# Nanobody substitutions at a helical site on a bacterial GTP-binding protein

A helical surface that mixes hydrophobic and charged side chains poses a double problem: a binder must cover the nonpolar groups without stranding the charges away from water or a partner. The site examined here, on a GTP-binding protein from Gammaproteobacteria, was of this kind.

Target sequence: MPLTHHPLVQEFPEHKDKVHALKTSNNFFHHLMERYESIDKQIYRIESGEEPTSDDYVNRLGKERLQLKDELYQIILTAK

Starting nanobody: EVQLVESGGGLVQAGGSLRLSCVASGIIDSLNYMAWYRQPPGNERDWVATIYGGSLYYADSVKGRFTVSRDNAKNTLYLQMNSLEPEDTATYYCWDRRRKIWGQGTLVTVSS

Modelled complex:
Amino acid sequence: MPLTHHPLVQEFPEHKDKVHALKTSNNFFHHLMERYESIDKQIYRIESGEEPTSDDYVNRLGKERLQLKDELYQIILTAK
Amino acid sequence: EVQLVESGGGLVQAGGSLRLSCVASGIIDSLNYMAWYRQPPGNERDWVATIYGGSLYYADSVKGRFTVSRDNAKNTLYLQMNSLEPEDTATYYCWDRRRKIWGQGTLVTVSS
Repeated sequence: MPLTHHPLVQEFPEHKDKVHALKTSNNFFHHLMERYESIDKQIYRIESGEEPTSDDYVNRLGKERLQLKDELYQIILTAK
Repeated sequence: EVQLVESGGGLVQAGGSLRLSCVASGIIDSLNYMAWYRQPPGNERDWVATIYGGSLYYADSVKGRFTVSRDNAKNTLYLQMNSLEPEDTATYYCWDRRRKIWGQGTLVTVSS
């Protein structure tokens, strides 16, 4: 079934206002968001067949995407 | 087991400087994924600075005044704080992002 992107605001819908605020006020958060979305787009291209790669490589990207999501969530929980 | 111990806090007059240390005890693989936070009295914890993969990030309120550095041989993360203001009064914590552990904190009080 459908291949989808995982935009960060959709992963944290209950925190979307904080995500928007942190994007402009916290340059580390912004950097991590950009890395997350870059990796998400790359996974999408690999899984759609646009960018052939090994299964091991795409699995490592998936783990990094999850790690970035956890890191972003920690900032959301600890930011004022 | 890894523990983080902050030190170097104290009382300082406005305009002064302090250097905080965060010593990681135990086996540690890198000081490249660490952060400093601070908690002003009666307030929530605020982000101060992060080192992430060799890149440094600072809150706007401390940019240009605070500098993060590390000494891997001593397993120590530093926060050099210059031009201190009363608004910098807080308990300062280091955070190990990979292990998700906090230090005990060190109190910095800046008097006018």

Each candidate was made from the working design, meaning the best one up to that point, and was compared with it. All structures and binding outcomes were predicted, and none was measured. Residues were numbered sequentially along each chain, without an antibody numbering scheme.

## The CDR2 aromatic residues

The first candidate combined Y57F in CDR2 with R99K in CDR3. Neither original residue had assignable contacts, because the starting nanobody could not be placed reliably. Computed binding went up, and the candidate became the working design. F57 lay against target N27, F28 and H31, while K99 found no consistent partner. The less polar ring may have suited that patch, although the substitutions were not tested separately.

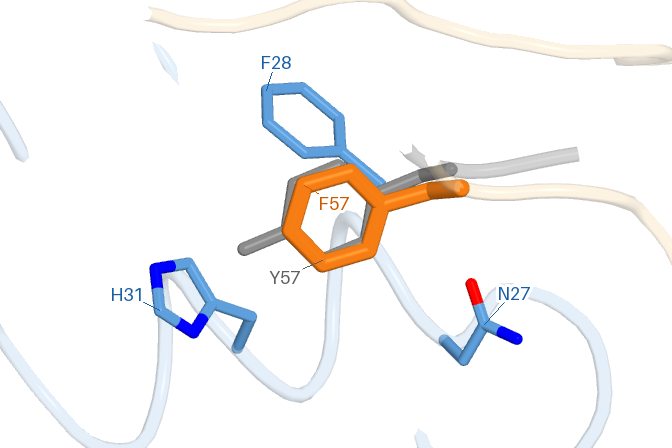
Y57F is shown near target N27, F28 and H31, with the old side chain in gray, the new one in orange and target residues in blue. The close-ups each come from a single predicted structure, whose polar contacts are dashed; only those that persist from model to model count as bonds in the text.

Y52M, Y58L and R97V were introduced together. Binder Y52 had contacted target F28 and L32 and hydrogen-bonded to E71, the Y58 backbone had bonded to target N27, and R97 had rested on target F28. The candidate underperformed badly in silico. No reliable binding geometry emerged, so removal of the Y52 ring was only one possible cause.

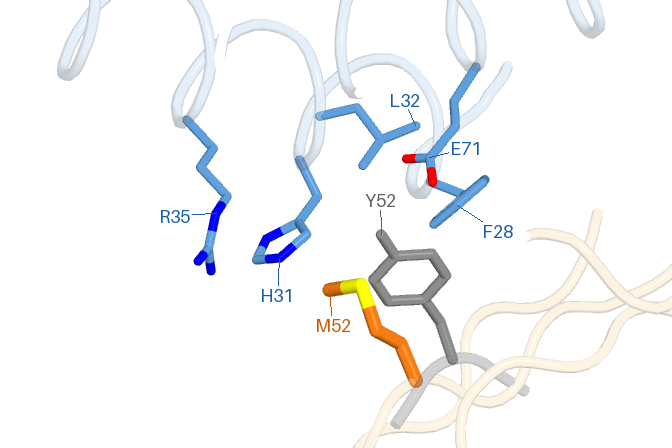
Y52M is shown with target F28, H31, L32, R35 and E71.

F57E placed a carboxylate where the phenyl ring had met target N27, F28 and H31. This was predicted to impair binding severely, and the nanobody lost its defined position. A charged side chain was probably a poor replacement for a flat, nonpolar face beside the target's rings.

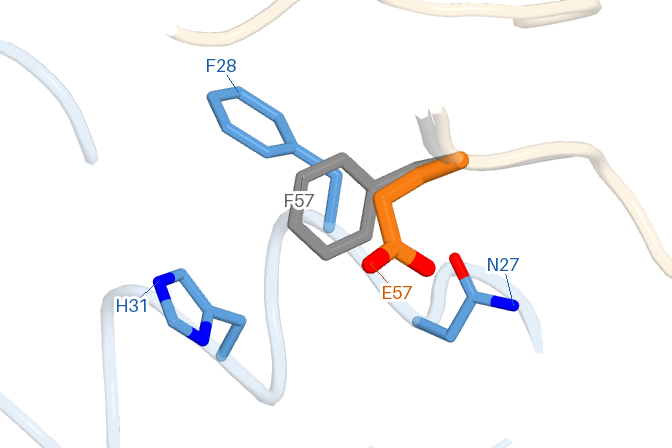
F57E is overlaid on the earlier design's pose, beside target N27, F28 and H31.

Y52W enlarged the ring that had touched target F28, L32 and E71. The candidate was expected to be a weaker binder, and its placement was uncertain. Aromatic character alone seemed insufficient, perhaps because the indole fitted poorly into the space occupied by tyrosine.

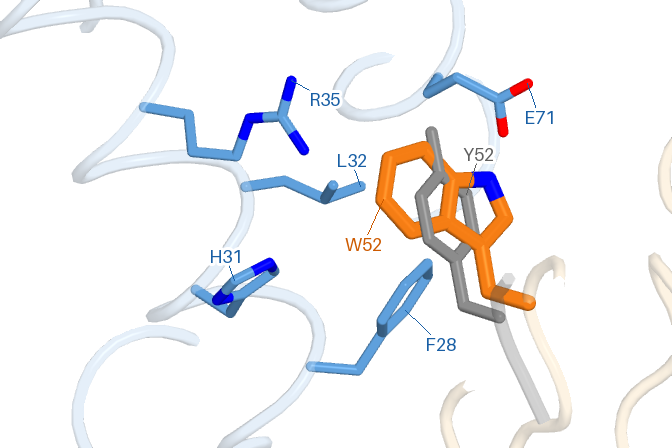
Y52W is shown among target F28, H31, L32, R35 and E71.

## CDR3 and the neighbouring CDR2 contacts

R97I replaced a CDR3 arginine that had leaned on target F28. The candidate outperformed the working design by a wide margin in silico and took its place. I97 touched target F28 and E71, and salt bridges appeared from binder R98 to target E71 and from binder K100 to target D70. Framework Y37 lost its contact with target A79, and R45 its backbone hydrogen bond to target K80. The compact, branched side chain plausibly let the loop settle where its basic residues could reach the acidic pair.

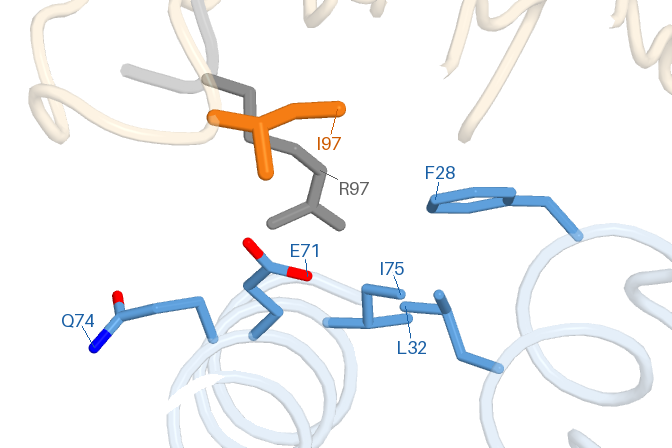
R97I is shown with target F28, L32, E71, Q74 and I75.

The next candidate carried Y52Q, Y58N and W95H. On the target, Y52 had engaged F28, L32 and E71, the Y58 backbone had bonded to N27, and W95 had covered Q74. Computed binding fell sharply, leaving no dependable model of the complex. Exchanging three large aromatics for smaller polar residues probably removed too much packing surface.

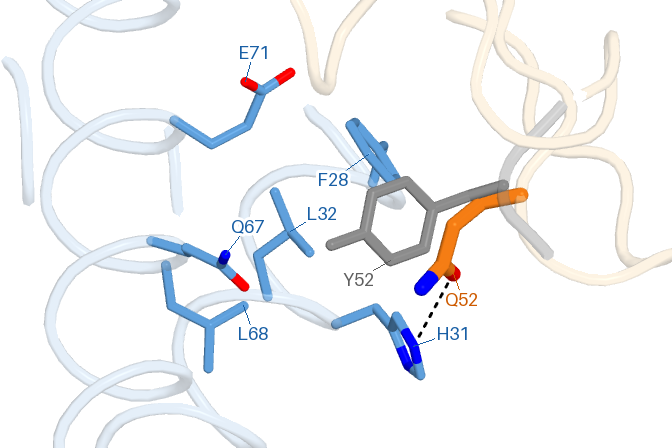
Y52Q is shown near target F28, H31, L32 and E71.

T50K altered a threonine lying against target F28, and the accompanying K100R altered the lysine paired with target D70. Together they were expected to hurt greatly, and no clear pose was found. Because arginine preserved the positive charge, a long, charged lysine beside F28 was the likelier problem, though neither change was isolated.

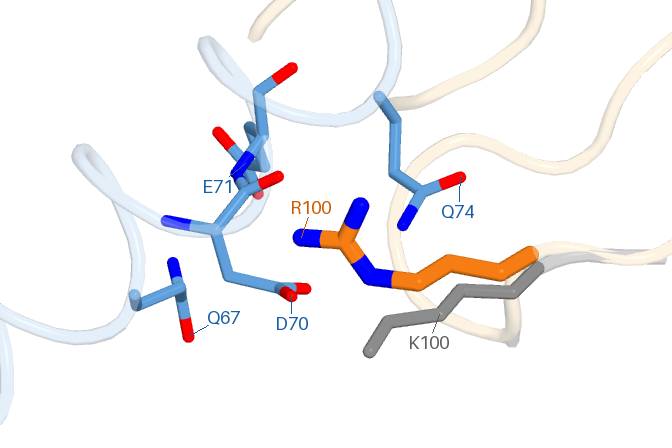
K100R is overlaid on the earlier design's pose, with target Q67, D70, E71 and Q74.

S55K was paired with the reversion I97R. Binder S55 had lacked a stable partner, whereas I97 had touched target F28 and E71. A much weaker binder was predicted. K55 only grazed target H31, R97 contacted F28 alone, and the bridge from binder K100 to target D70 disappeared. Undoing the earlier isoleucine gain probably explained much of the decline.

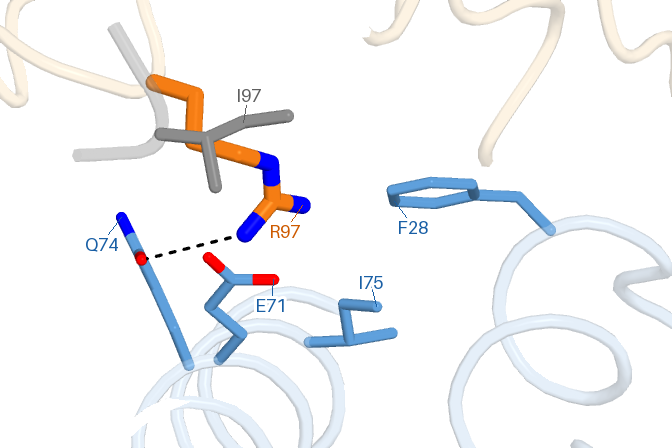
I97R is shown beside target F28, E71, Q74 and I75.

Another candidate combined Y52E, I97R and R98Y. Binder Y52 and I97 had both contacted target F28 and E71, with Y52 also reaching L32, while R98 had touched target Q67 and paired with E71. It underperformed heavily in silico. E52 and R97 still met F28 and formed salt bridges with target R35 and E71, respectively, but Y98 made no lasting contact and binder K100 lost target D70. The new ion pairs apparently could not replace the interactions given up.

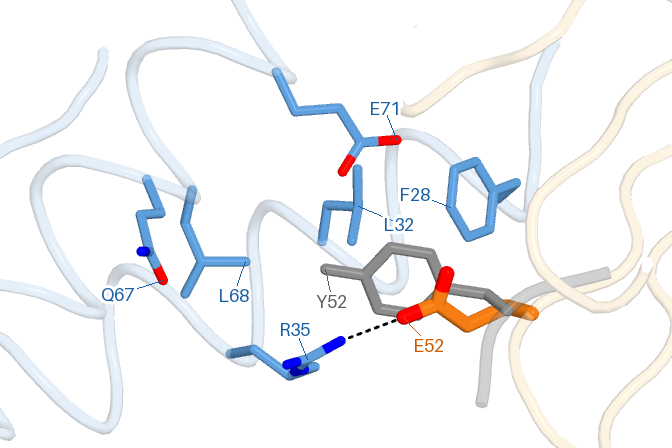
Y52E is shown with target F28, L32, R35 and E71.

T50G removed the small side chain that had rested on target F28. This alone was predicted to impair binding greatly, and the nanobody could no longer be placed with confidence. Glycine may have left a gap beside the ring or loosened the start of CDR2.

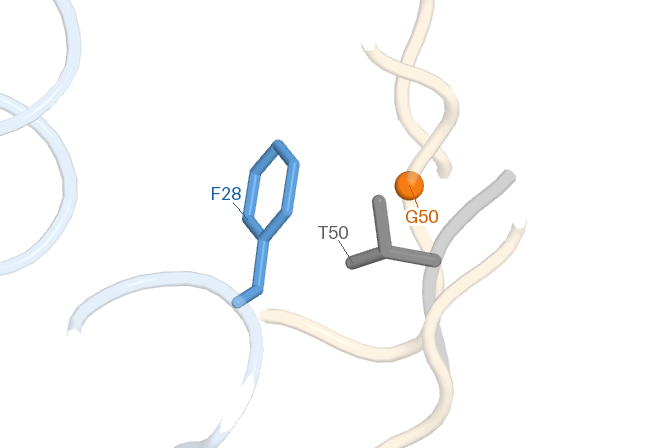
T50G is shown next to target F28.

Y52F deleted the hydroxyl bonded to target E71, while R98H replaced the arginine that had paired with that same glutamate and touched Q67. Computed binding went down steeply. F52 retained target F28 and L32, but H98 only brushed E71. Binder I97 also lost E71 and K100 lost D70, although Y37 regained target A79. A loosened hold on the acidic pair was the likely cause, with each substitution's share unresolved.

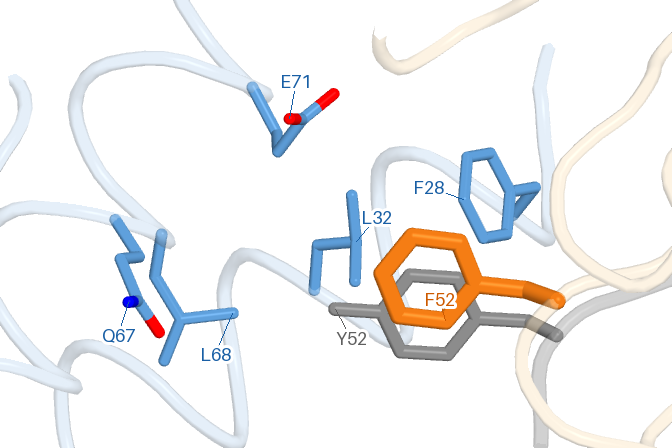
Y52F is shown near target F28, L32, Q67, L68 and E71.

## CDR1 and the adjoining loops

N32E added a negative charge at a CDR1 position with no persistent target contact. Computed binding was essentially unchanged, and the working design was retained. E32 likewise found no partner, consistent with a position outside the interface.

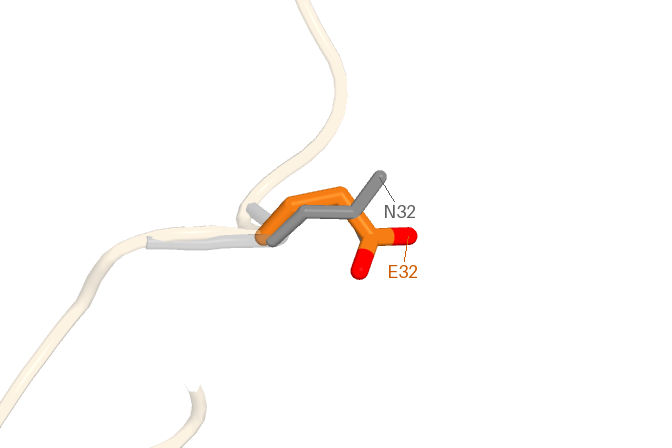
N32E is shown with no target residue close enough to draw.

T50M, Y58E and R98K were applied jointly. Binder T50 had met target F28, the Y58 backbone had bonded to target N27, and R98 had engaged target Q67 and E71. The result was expected to be a far weaker binder and had no trustworthy pose. Crowding by methionine, the added acid or the shorter reach of lysine could each have contributed.

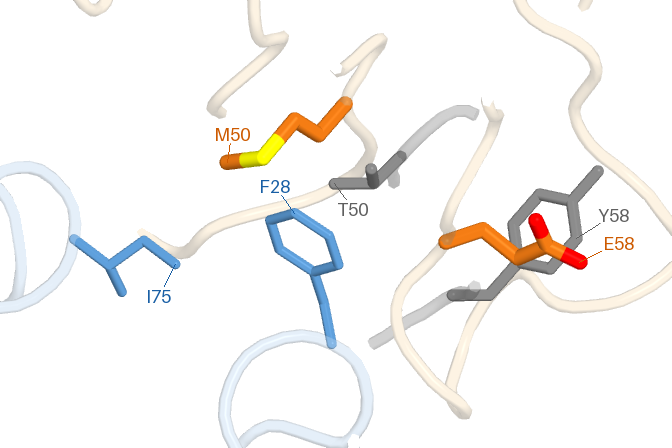
T50M and Y58E are shown with target F28 and I75.

Y52E, R98Y and K100I changed the tyrosine spanning target F28, L32 and E71, along with the basic residues paired with target E71 and D70. The combination was predicted to impair binding severely, and no settled arrangement emerged. Removing two positive charges and adding a negative one probably made the nanobody a poor match for the acidic patch.

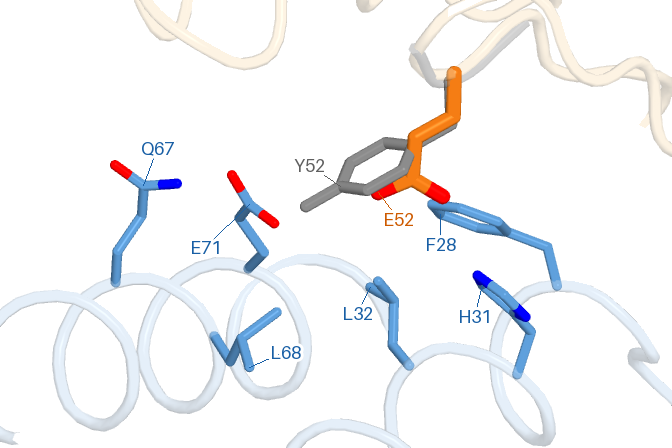
Y52E is overlaid on the earlier design's pose, near target F28, H31, L32 and E71.

I28E exchanged a hydrophobic CDR1 residue, which had made no regular contact with the target, for an acid. It was expected neither to help nor to hurt appreciably and was not carried forward. Binder E28 also stayed clear of the target, which probably explained the tolerance.

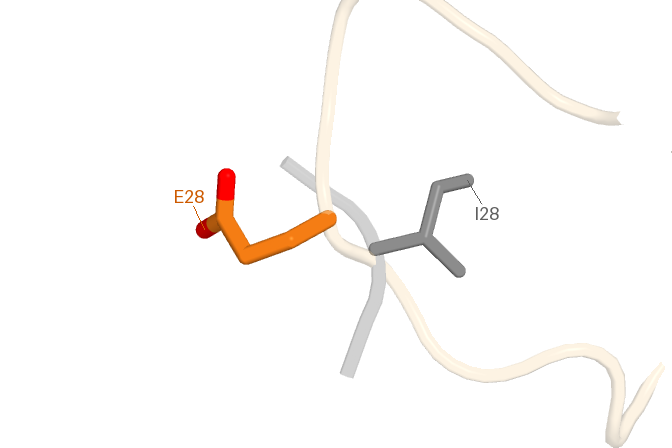
I28E is shown without target residues, as none lay near enough.

N32E, Y33L and G54D changed three residues in CDR1 and CDR2, none of which had touched the target consistently. This candidate outperformed the working design in silico and replaced it. L33 packed against target F28 and E71, while E32 and D54 had no stable partners. Binder Y52 gained target H31 but lost both its packing and its hydrogen bond with E71. Binder W95 gained target I75 and T78, and I97 lost F28. Leucine may have driven this repacking, but its contribution was not isolated.

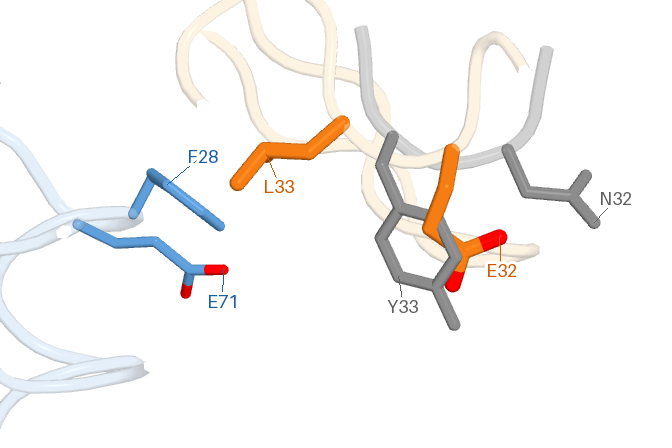
Y33L and N32E are shown with target F28 and E71.

I97R and K100L replaced the isoleucine against target E71 and the lysine that had paired with target D70 and touched Q74. Computed binding dropped markedly, and the complex became poorly defined. The return of arginine and the loss of a partner for D70 were both plausible causes.

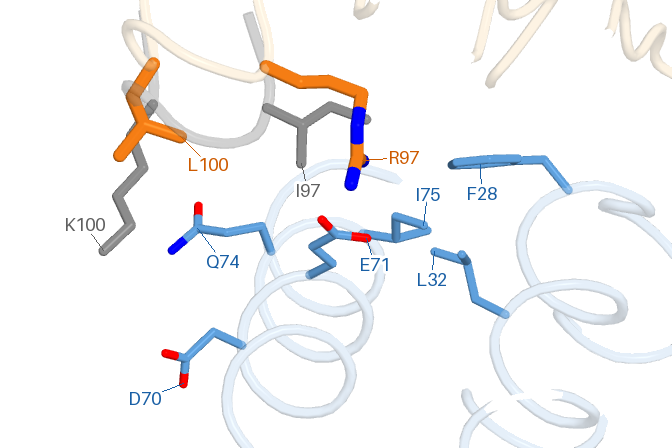
I97R and K100L are shown near target F28, D70, E71 and Q74.

## The complete interface

The best design overall carried N32E, Y33L, G54D, Y57F, R97I and R99K. It was expected to be a far stronger binder than the starting nanobody, and its interface was predicted with moderate confidence.

Final nanobody: EVQLVESGGGLVQAGGSLRLSCVASGIIDSLELMAWYRQPPGNERDWVATIYGDSLFYADSVKGRFTVSRDNAKNTLYLQMNSLEPEDTATYYCWDIRKKIWGQGTLVTVSS

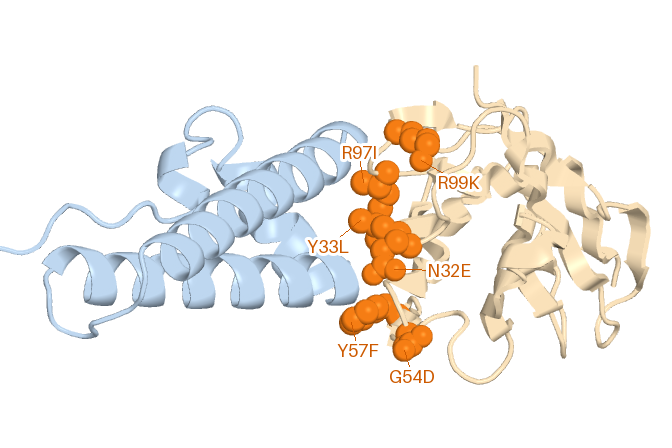
The final complex is shown with the target in pale blue, the binder in pale orange and side chains that differ from the start as orange spheres.

The predictions favored uncharged, closely fitting side chains around target F28, supplied by binder L33, W47, T50, Y52 and F57. Position 57 suited phenylalanine far better than an acid. Threonine at 50 and tyrosine at 52 were never improved upon, though only T50G and Y52W were tested alone, and the Y52 hydrogen bond was absent from the best design. The binder's Y58 backbone held target N27, while W95 covered target Q74, I75 and T78.

At target D70 and E71, the predictions favored a compact hydrophobic residue at binder position 97, with R98 and K100 providing the salt bridges. They disfavored arginine at 97, glycine at 50, tryptophan at 52 and glutamate at 57, as well as every tested combination that replaced R98 or K100. Added negative charge was tolerated at binder positions 28 and 32, away from the contact surface, but brought no predicted gain on its own.